Engineer: The target is an S1 motif domain-containing protein from Hymenobacter. The site takes in its C-terminal strand and a neighbouring surface made mostly of strands and loops.

The target sequence is: MTTQLAREQLAQAYPCGTNVSGTVTITPQFGVFVQLDGFPDDVLALLEIVHIPNLNYQHYPNDFPIGARIEATVLGWTENSGQVRLTQLNHQNQLLVE

The starting design, a 73-residue minibinder, is: MIVYLINPNYKKKFDLDDDGSGKMIEGKFVPYPFVDFKLSWKVEGNKLIVTEKRTYKDDPTVDATDVYEFELN

In silico complex, binder last:
Amino acid sequence: MTTQLAREQLAQAYPCGTNVSGTVTITPQFGVFVQLDGFPDDVLALLEIVHIPNLNYQHYPNDFPIGARIEATVLGWTENSGQVRLTQLNHQNQLLVE
Amino acid sequence: MIVYLINPNYKKKFDLDDDGSGKMIEGKFVPYPFVDFKLSWKVEGNKLIVTEKRTYKDDPTVDATDVYEFELN
């Protein structure tokens, strides 16, 4: 069981913007859980469907079978360093007001 | 008020209401009923801050929030 201190140390080592790789473990409707390389098994990482580029949801999760390798970027950590949130998107956003 | 969030991967259209609420009216998953998009917004100084919360039917407890900040000029 990963301690809160160990989770906080991981969050410091893997902040927003860090590139990571891992293995798909489960694919609920809202996204892909990933076992990140070198992370404890009880530290969950989620690649939410809105953060997958070019996702055809009609075929989801066909491109993410259990055991598949994926690459992503750390978007951030949830409250109290609970989970890793991942993205495969470029987040250089521009606002246009109509 | 209609605003657009644009980047290389997506374009989203938001309808922001006077009470600080709003909704996404165009986006990749807007037509799919398994996900609900709720927006709130505020202005702090010279910044517009938009919070996008998503609720999924298969797990409504998922912490699914994105925050966007924009300079107003």

How do they fit together?

Analyst: Every structure and every effect on binding here is a model's prediction, with no assay behind it. The binder's first strand pairs with the target's C-terminal strand, making backbone hydrogen bonds to target Gln94, Leu96 and Glu98. Binder Phe29, Phe34 and Tyr56 cover a patch around target Phe30, Ile49 and Tyr57, while binder Arg54 forms a salt bridge with target Glu48.

Engineer: Each mutant is made from the best design so far. What does Asp59Ile do, in a binder loop?

Analyst: It is predicted to be very harmful. Asp59 rests against target Phe30, and the mutant cannot be placed reliably on the target. Isoleucine might seem a natural partner for a ring, but the loop may need a small polar residue to hold its shape.

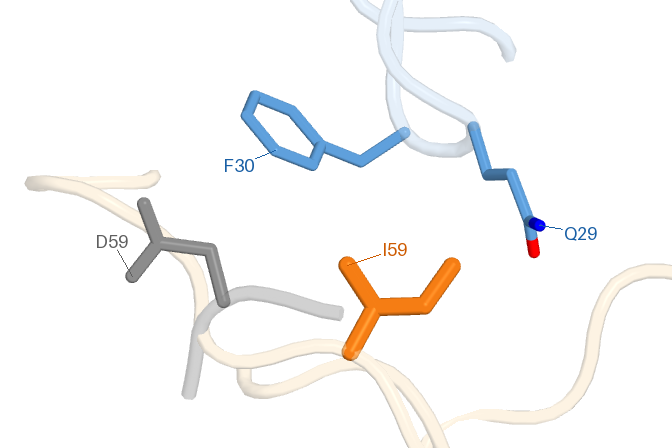
Binder edit Asp59Ile near target Gln29 and Phe30, with the old side chain gray, the new one orange and target residues blue. Here and below, any dashes link polar atoms that lie close in one sampled model; the text goes by what most predictions agree on, which may be fewer bonds.

Engineer: And Asn9Gly, in the loop after the first strand?

Analyst: This mutant is expected to be a weaker binder. Asn9 touches target Leu89 and hydrogen-bonds to the backbone of target Asn90. Glycine has no side chain for either job, which may be why the binding arrangement becomes uncertain.

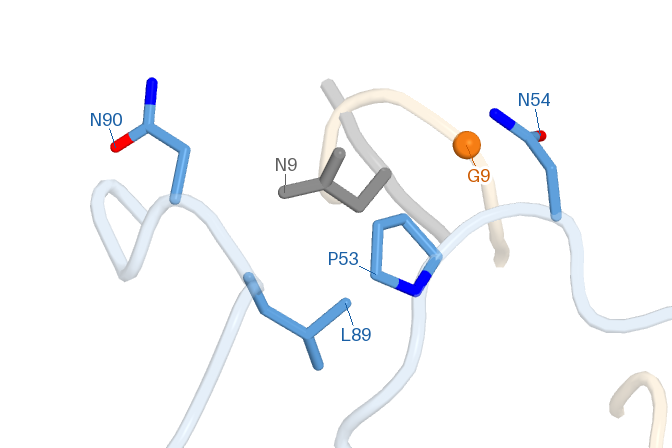
Asn9Gly with target Pro53, Asn54, Leu89 and Asn90.

Engineer: What about the loop edit Phe34Leu?

Analyst: It is predicted to be strongly harmful. The ring lies against target Gln29, Ile49 and Tyr57, and with leucine no dependable complex emerges. Leucine is also hydrophobic, so the broad, flat shape of phenylalanine probably matters.

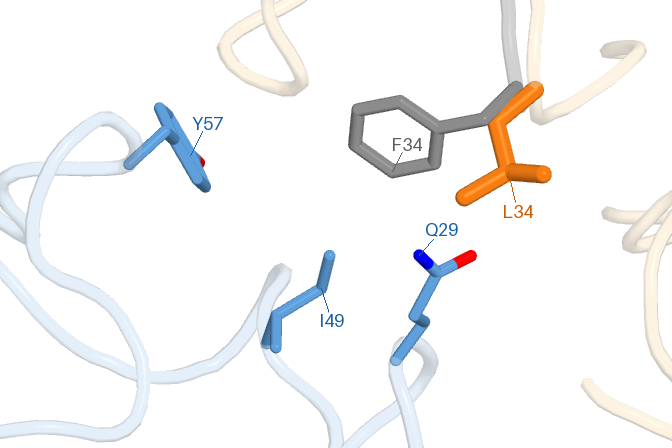
Phe34Leu beside target Gln29, Ile49 and Tyr57.

Engineer: How do Pro8His, Lys28His and Asp66Tyr fare together?

Analyst: A much weaker binder is expected. In the binder's loops, Pro8 only grazes the target, while Lys28 hydrogen-bonds to the backbone of target Leu55. Asp66, on the sixth strand, hydrogen-bonds to target His51. Rings could disrupt those bonds, but the mutant's placement is unclear and no single edit can be blamed.

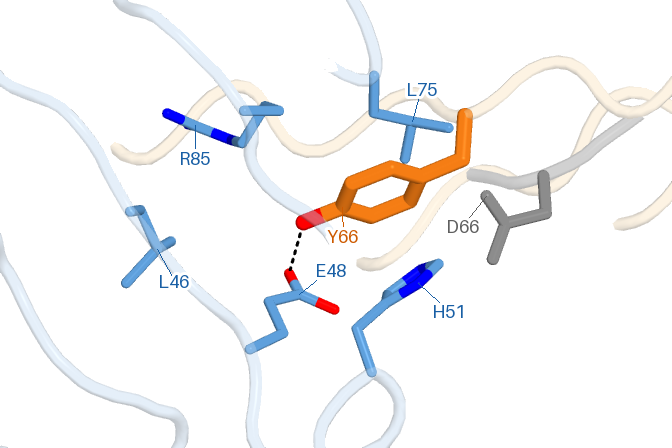
Asp66Tyr among target Leu46, Glu48, His51, Leu75 and Arg85.

Engineer: And Val3Ile with Tyr56Met and Asp59Glu?

Analyst: The set is predicted to be very harmful, leaving no trustworthy complex. Beforehand, Val3 meets target Leu95 and Val97, and Asp59 meets target Phe30. Tyr56, on the fifth strand, touches target Phe30 and Ile49 and hydrogen-bonds to target Glu48. Losing its ring and hydroxyl is a plausible cause, though not an isolated one.

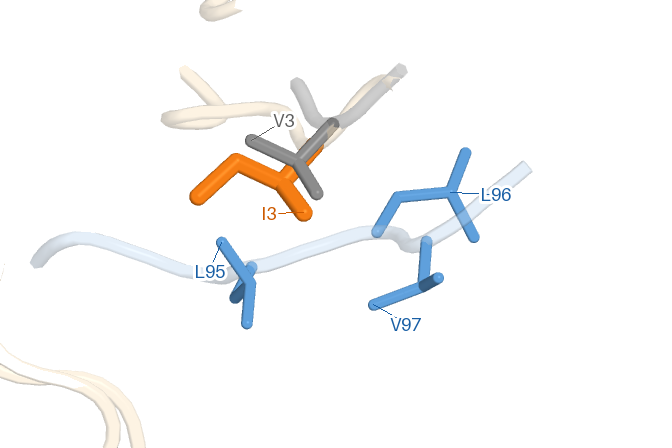
Val3Ile, overlaid on the earlier design's pose, with target Leu95, Leu96 and Val97.

Engineer: What happens with Asp58Glu, in the loop after the fifth strand?

Analyst: It is predicted to be helpful, and this mutant replaces the starting design as the best so far. Asp58 contacts only target Gln29. Glu58 lies along target Pro28, Gln29 and Phe30 and hydrogen-bonds to the Gln29 backbone. The charge is unchanged, so the extra reach probably explains the gain.

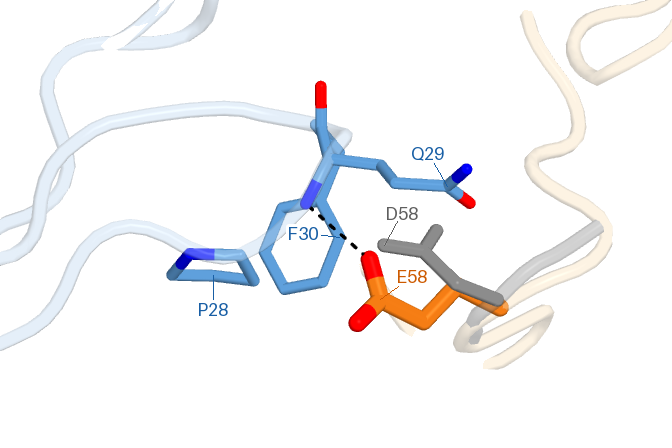
Asp58Glu next to target Pro28, Gln29 and Phe30.

Engineer: And Val62Tyr, further along that loop?

Analyst: That mutant is expected to be a far weaker binder. Tyrosine keeps valine's contact with target Phe30 and adds target Leu46, but binder Glu58 loses its packing against target Pro28 and Phe30. The large ring seems to gain its contact at a neighbour's expense.

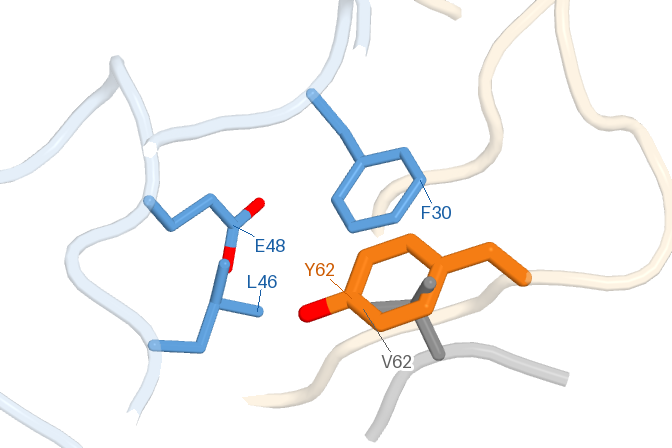
Val62Tyr with target Phe30, Leu46 and Glu48.

Engineer: What does Asn7Glu do at the end of the first strand?

Analyst: The edit is predicted to be harmful. Asn7 hydrogen-bonds to target Asn93 and the backbone of target Asn90, whereas glutamate merely skims that loop. Binder Tyr10 also loses its bond to target Asn93. An amide can donate hydrogen bonds and a carboxylate cannot, which may be the difference.

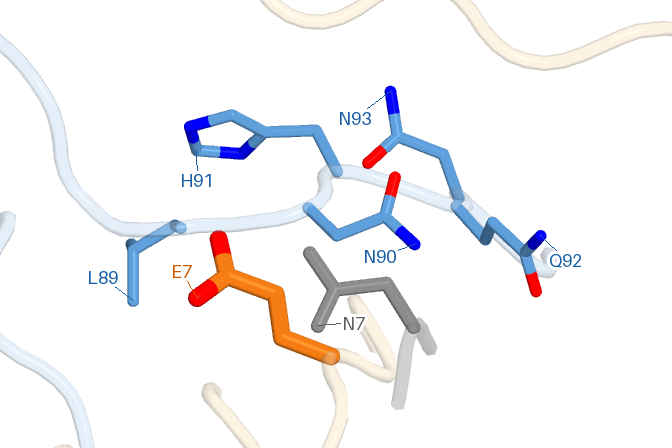
Asn7Glu beside target Leu89 through Asn93.

Engineer: How about Met1Gln, Lys28Phe and Arg54Val?

Analyst: Together they are predicted to be severely harmful, and the mutant finds no convincing position. Met1 lies on target Val97, Lys28 here bonds to the backbone of target Ile52, and Arg54 pairs with target Glu48 from the fifth strand. Phenylalanine and valine cannot replace those polar links, though each edit's share is unknown.

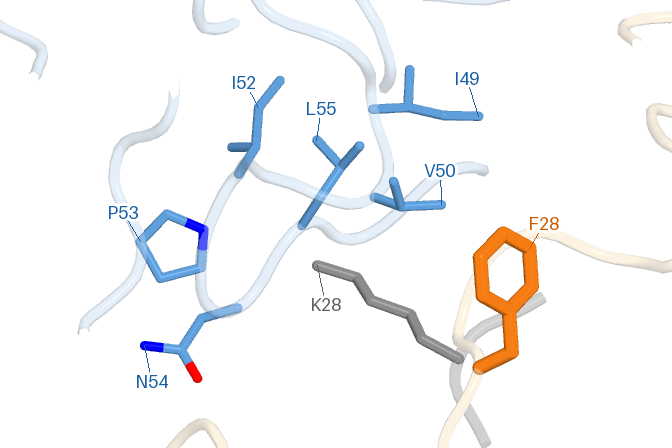
Lys28Phe, overlaid on the earlier design's pose, with target Ile49, Val50 and Ile52 through Leu55.

Engineer: And Asn9Glu, Val35Ile and Val62Ile?

Analyst: This mutant is expected to be a stronger binder, and all three edits carry forward. Glu9 keeps target Leu89, adds Pro53, and bonds to the target backbone at Asn54 instead of Asn90. Ile35, on the fourth strand, just brushes target Ile49. Ile62 reaches target Phe30 and Leu46 as tyrosine does, but without costing binder Glu58 its contacts. Any of these could contribute.

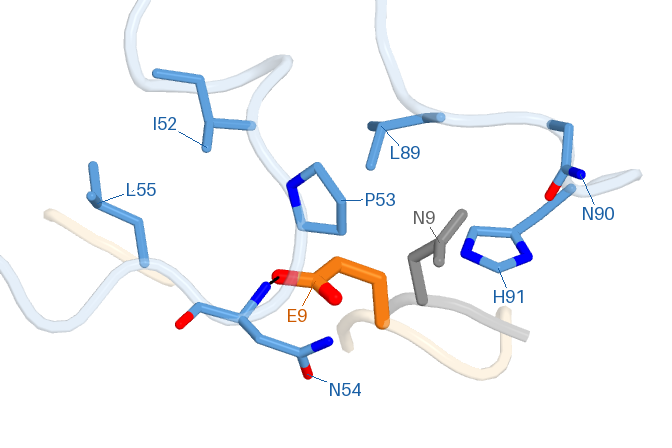
Asn9Glu with target Ile52 through Leu55 and Leu89 through His91.

Engineer: What comes of Leu5Glu, Tyr32Pro and Ile35Met?

Analyst: They are predicted to be very harmful. Binder position 5 shifts from target Asn93 to Leu96, Pro32 still meets target Tyr57, and Met35 makes little contact. Binder Lys13 gains a salt bridge to target Glu98, but binder Met1 and Ile2 lose their hold on target Val97 and Glu98. That suggests the strand pairing frays at its end.

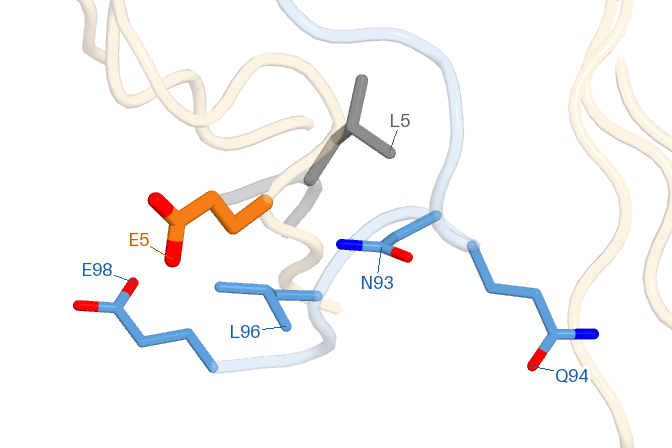
Leu5Glu near target Asn93, Gln94, Leu96 and Glu98.

Engineer: And the strand edits Ile6Leu, Leu39Ile and Val50Ile?

Analyst: The combination is predicted to be helpful and becomes the best design so far. Leu6 keeps the backbone bond to target Gln94 and the packing against target Leu96. Binder positions 39 and 50 have no lasting target contact before or after. Binder Glu9 picks up target His91, but the contacts do not clearly explain the gain.

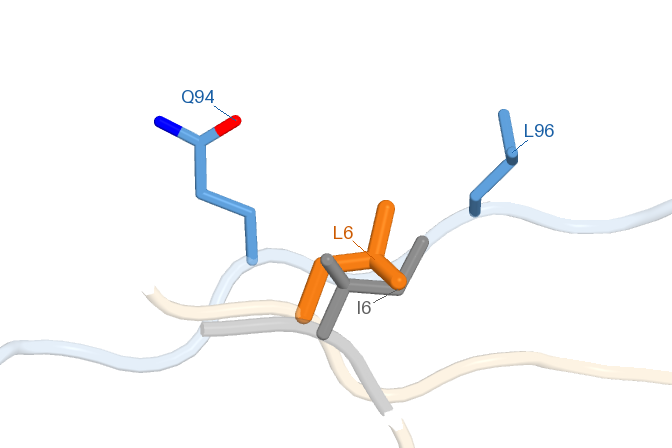
Ile6Leu with target Gln94 and Leu96.

Engineer: What does Glu58Asp do in this background?

Analyst: A weaker binder is expected. The shorter side chain gives up target Pro28, Phe30 and the hydrogen bond to the Gln29 backbone, leaving only a faint touch on Gln29. This supports the idea that length matters here.

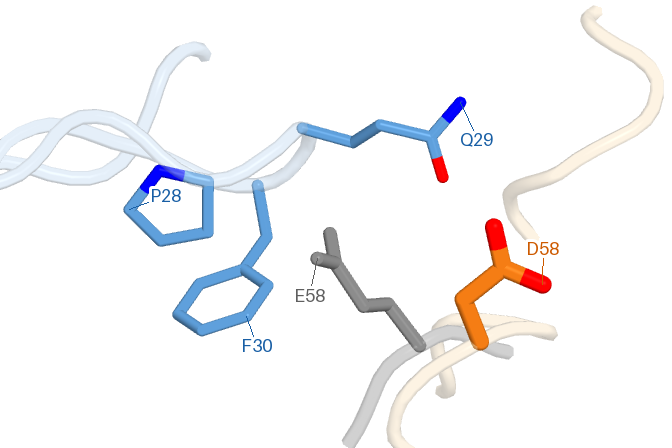
Glu58Asp beside target Pro28, Gln29 and Phe30.

Engineer: How about Glu9Asp, Asp66Pro and Phe70Asn?

Analyst: They are predicted to be highly harmful, with no reliable bound arrangement. In the best design so far, Glu9 touches target Pro53 and His91, Asp66 engages target His51 and Arg85, and Phe70 covers target Asn93 through Leu95. Proline removes a charge and may distort the sixth strand, while asparagine offers less hydrophobic surface, but these effects cannot be separated.

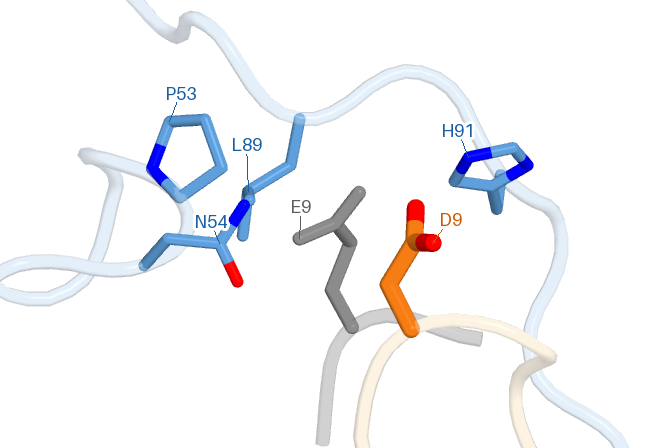
Glu9Asp, overlaid on the earlier design's pose, with target Pro53, Asn54, Leu89 and His91.

Engineer: And the loop edits Glu9Gly, Gly27Ala and Glu58Asp?

Analyst: The mutant is expected to be a much weaker binder. Gly9 trades side-chain packing for a backbone bond to target Asn54, Ala27 makes no steady contact, and Asp58 again falls short. Binder Phe29 also loses target Ile49 and Tyr57. Glu58Asp is predicted to be harmful alone, so it likely accounts for part of this.

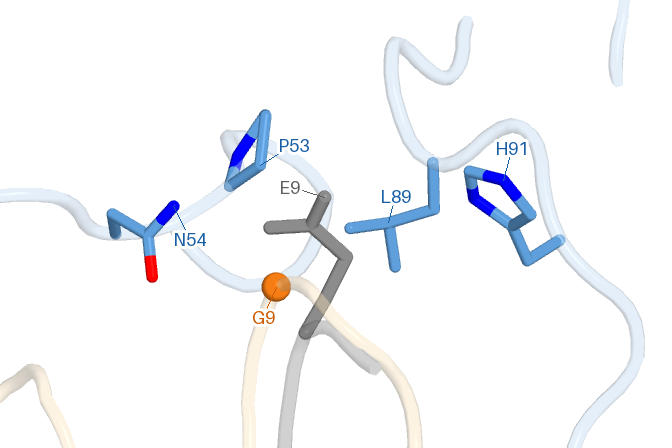
Glu9Gly with target Pro53, Asn54, Leu89 and His91.

Engineer: What about Ala64Gly, on the sixth strand?

Analyst: It is predicted to be helpful, and it is kept. Alanine lightly touches target Glu48 and Arg85, and glycine only Glu48. Binder Arg54 no longer sits close to target Arg85, so relief of charge repulsion may outweigh the packing lost by binder Leu48 and Ile62. That reading is tentative.

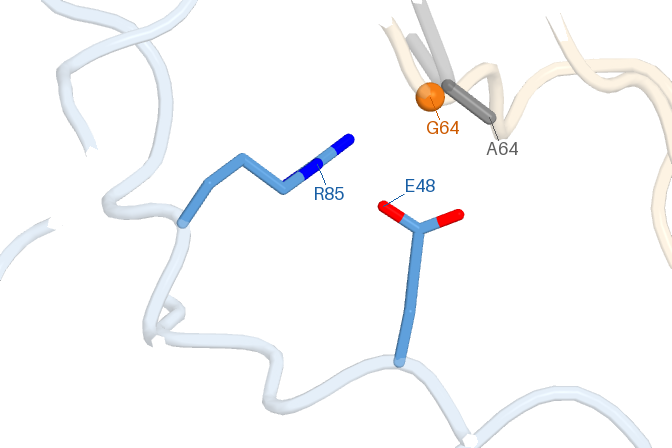
Ala64Gly near target Glu48 and Arg85.

Engineer: How do the strand edits Leu6Thr, Tyr68Phe and Phe70Leu fare?

Analyst: A far weaker binder is expected. Thr6 keeps the backbone bond to target Gln94 but loses target Leu96. Leu70 keeps target Leu95 but loses Asn93, which binder position 68 only grazes either way. Backbone pairing apparently needs side-chain packing around it, though no edit is isolated.

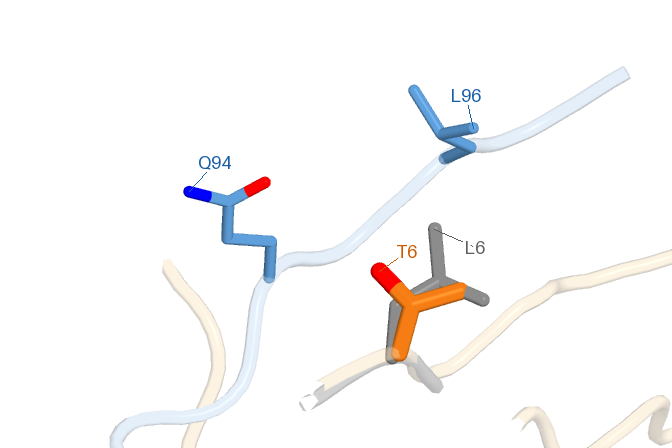
Leu6Thr beside target Gln94 and Leu96.

Engineer: And Phe34Tyr?

Analyst: This edit is predicted to be harmful. The ring keeps target Gln29 but leaves target Ile49 and Tyr57. The added hydroxyl may fit poorly on that largely hydrophobic patch. Taken with the leucine mutant, this suggests a preference for a plain aromatic ring.

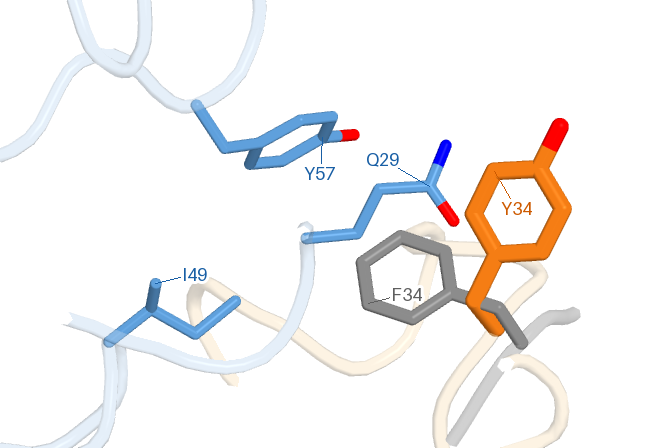
Phe34Tyr with target Gln29, Ile49 and Tyr57.

Engineer: What does Glu9Gly do by itself?

Analyst: The mutant is expected to be a weaker binder. Glu9 now rests on target Pro53 and Leu89, whereas glycine scarcely reaches target Asn54. As with Asn9Gly, lost packing or a looser loop could be responsible.

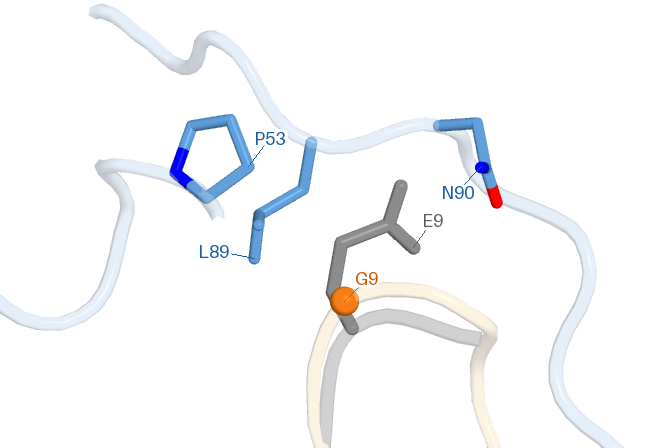
Glu9Gly near target Pro53, Leu89 and Asn90.

Engineer: Which design is best overall?

Analyst: It is the one carrying Ile6Leu, Asn9Glu, Val35Ile, Leu39Ile, Val50Ile, Asp58Glu, Val62Ile and Ala64Gly. It is expected to be a much stronger binder than the starting design, and its interface is predicted with confidence.

Its sequence is: MIVYLLNPEYKKKFDLDDDGSGKMIEGKFVPYPFIDFKISWKVEGNKLIITEKRTYKEDPTIDGTDVYEFELN

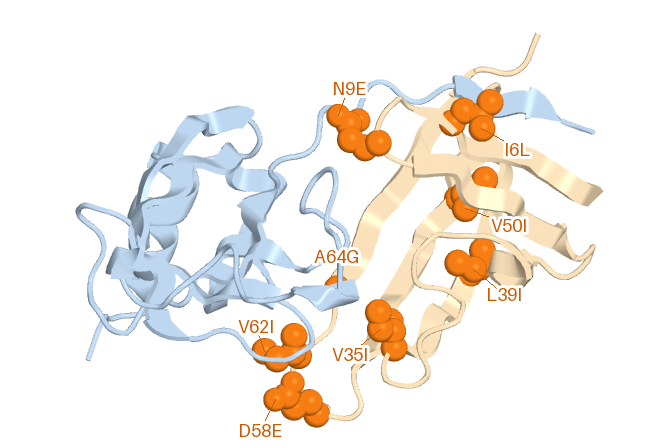
The whole final complex, with the target pale blue, the binder pale orange and side chains that differ from the start as orange spheres.

Engineer: So what does this target want from a binder?

Analyst: The predictions favor a binder strand paired along target Gln94 to Glu98, with hydrophobic side chains at binder positions 1, 3, 6 and 70 covering target Leu95, Leu96 and Val97. Beside that strand, they favor the hydrogen-bonding amide of binder Asn7, and a side chain such as glutamate at position 9 that reaches target Pro53 and Leu89.

On the neighbouring surface, they favor binder Phe29, Phe34 and Tyr56 against the patch around target Phe30, Ile49 and Tyr57. Binder Arg54 and Asp66 supply polar partners for target Glu48 and His51, though these are only changed alongside other edits. The clearest single gains are glutamate at binder position 58, long enough to reach the target's Pro28 to Phe30 loop, and glycine at 64.

In the binder, the predictions disfavor glutamate at 7, glycine at 9, leucine or tyrosine at 34, aspartate at 58, isoleucine at 59 and tyrosine at 62. They favor keeping the existing fit intact over adding a bulky side chain that displaces it.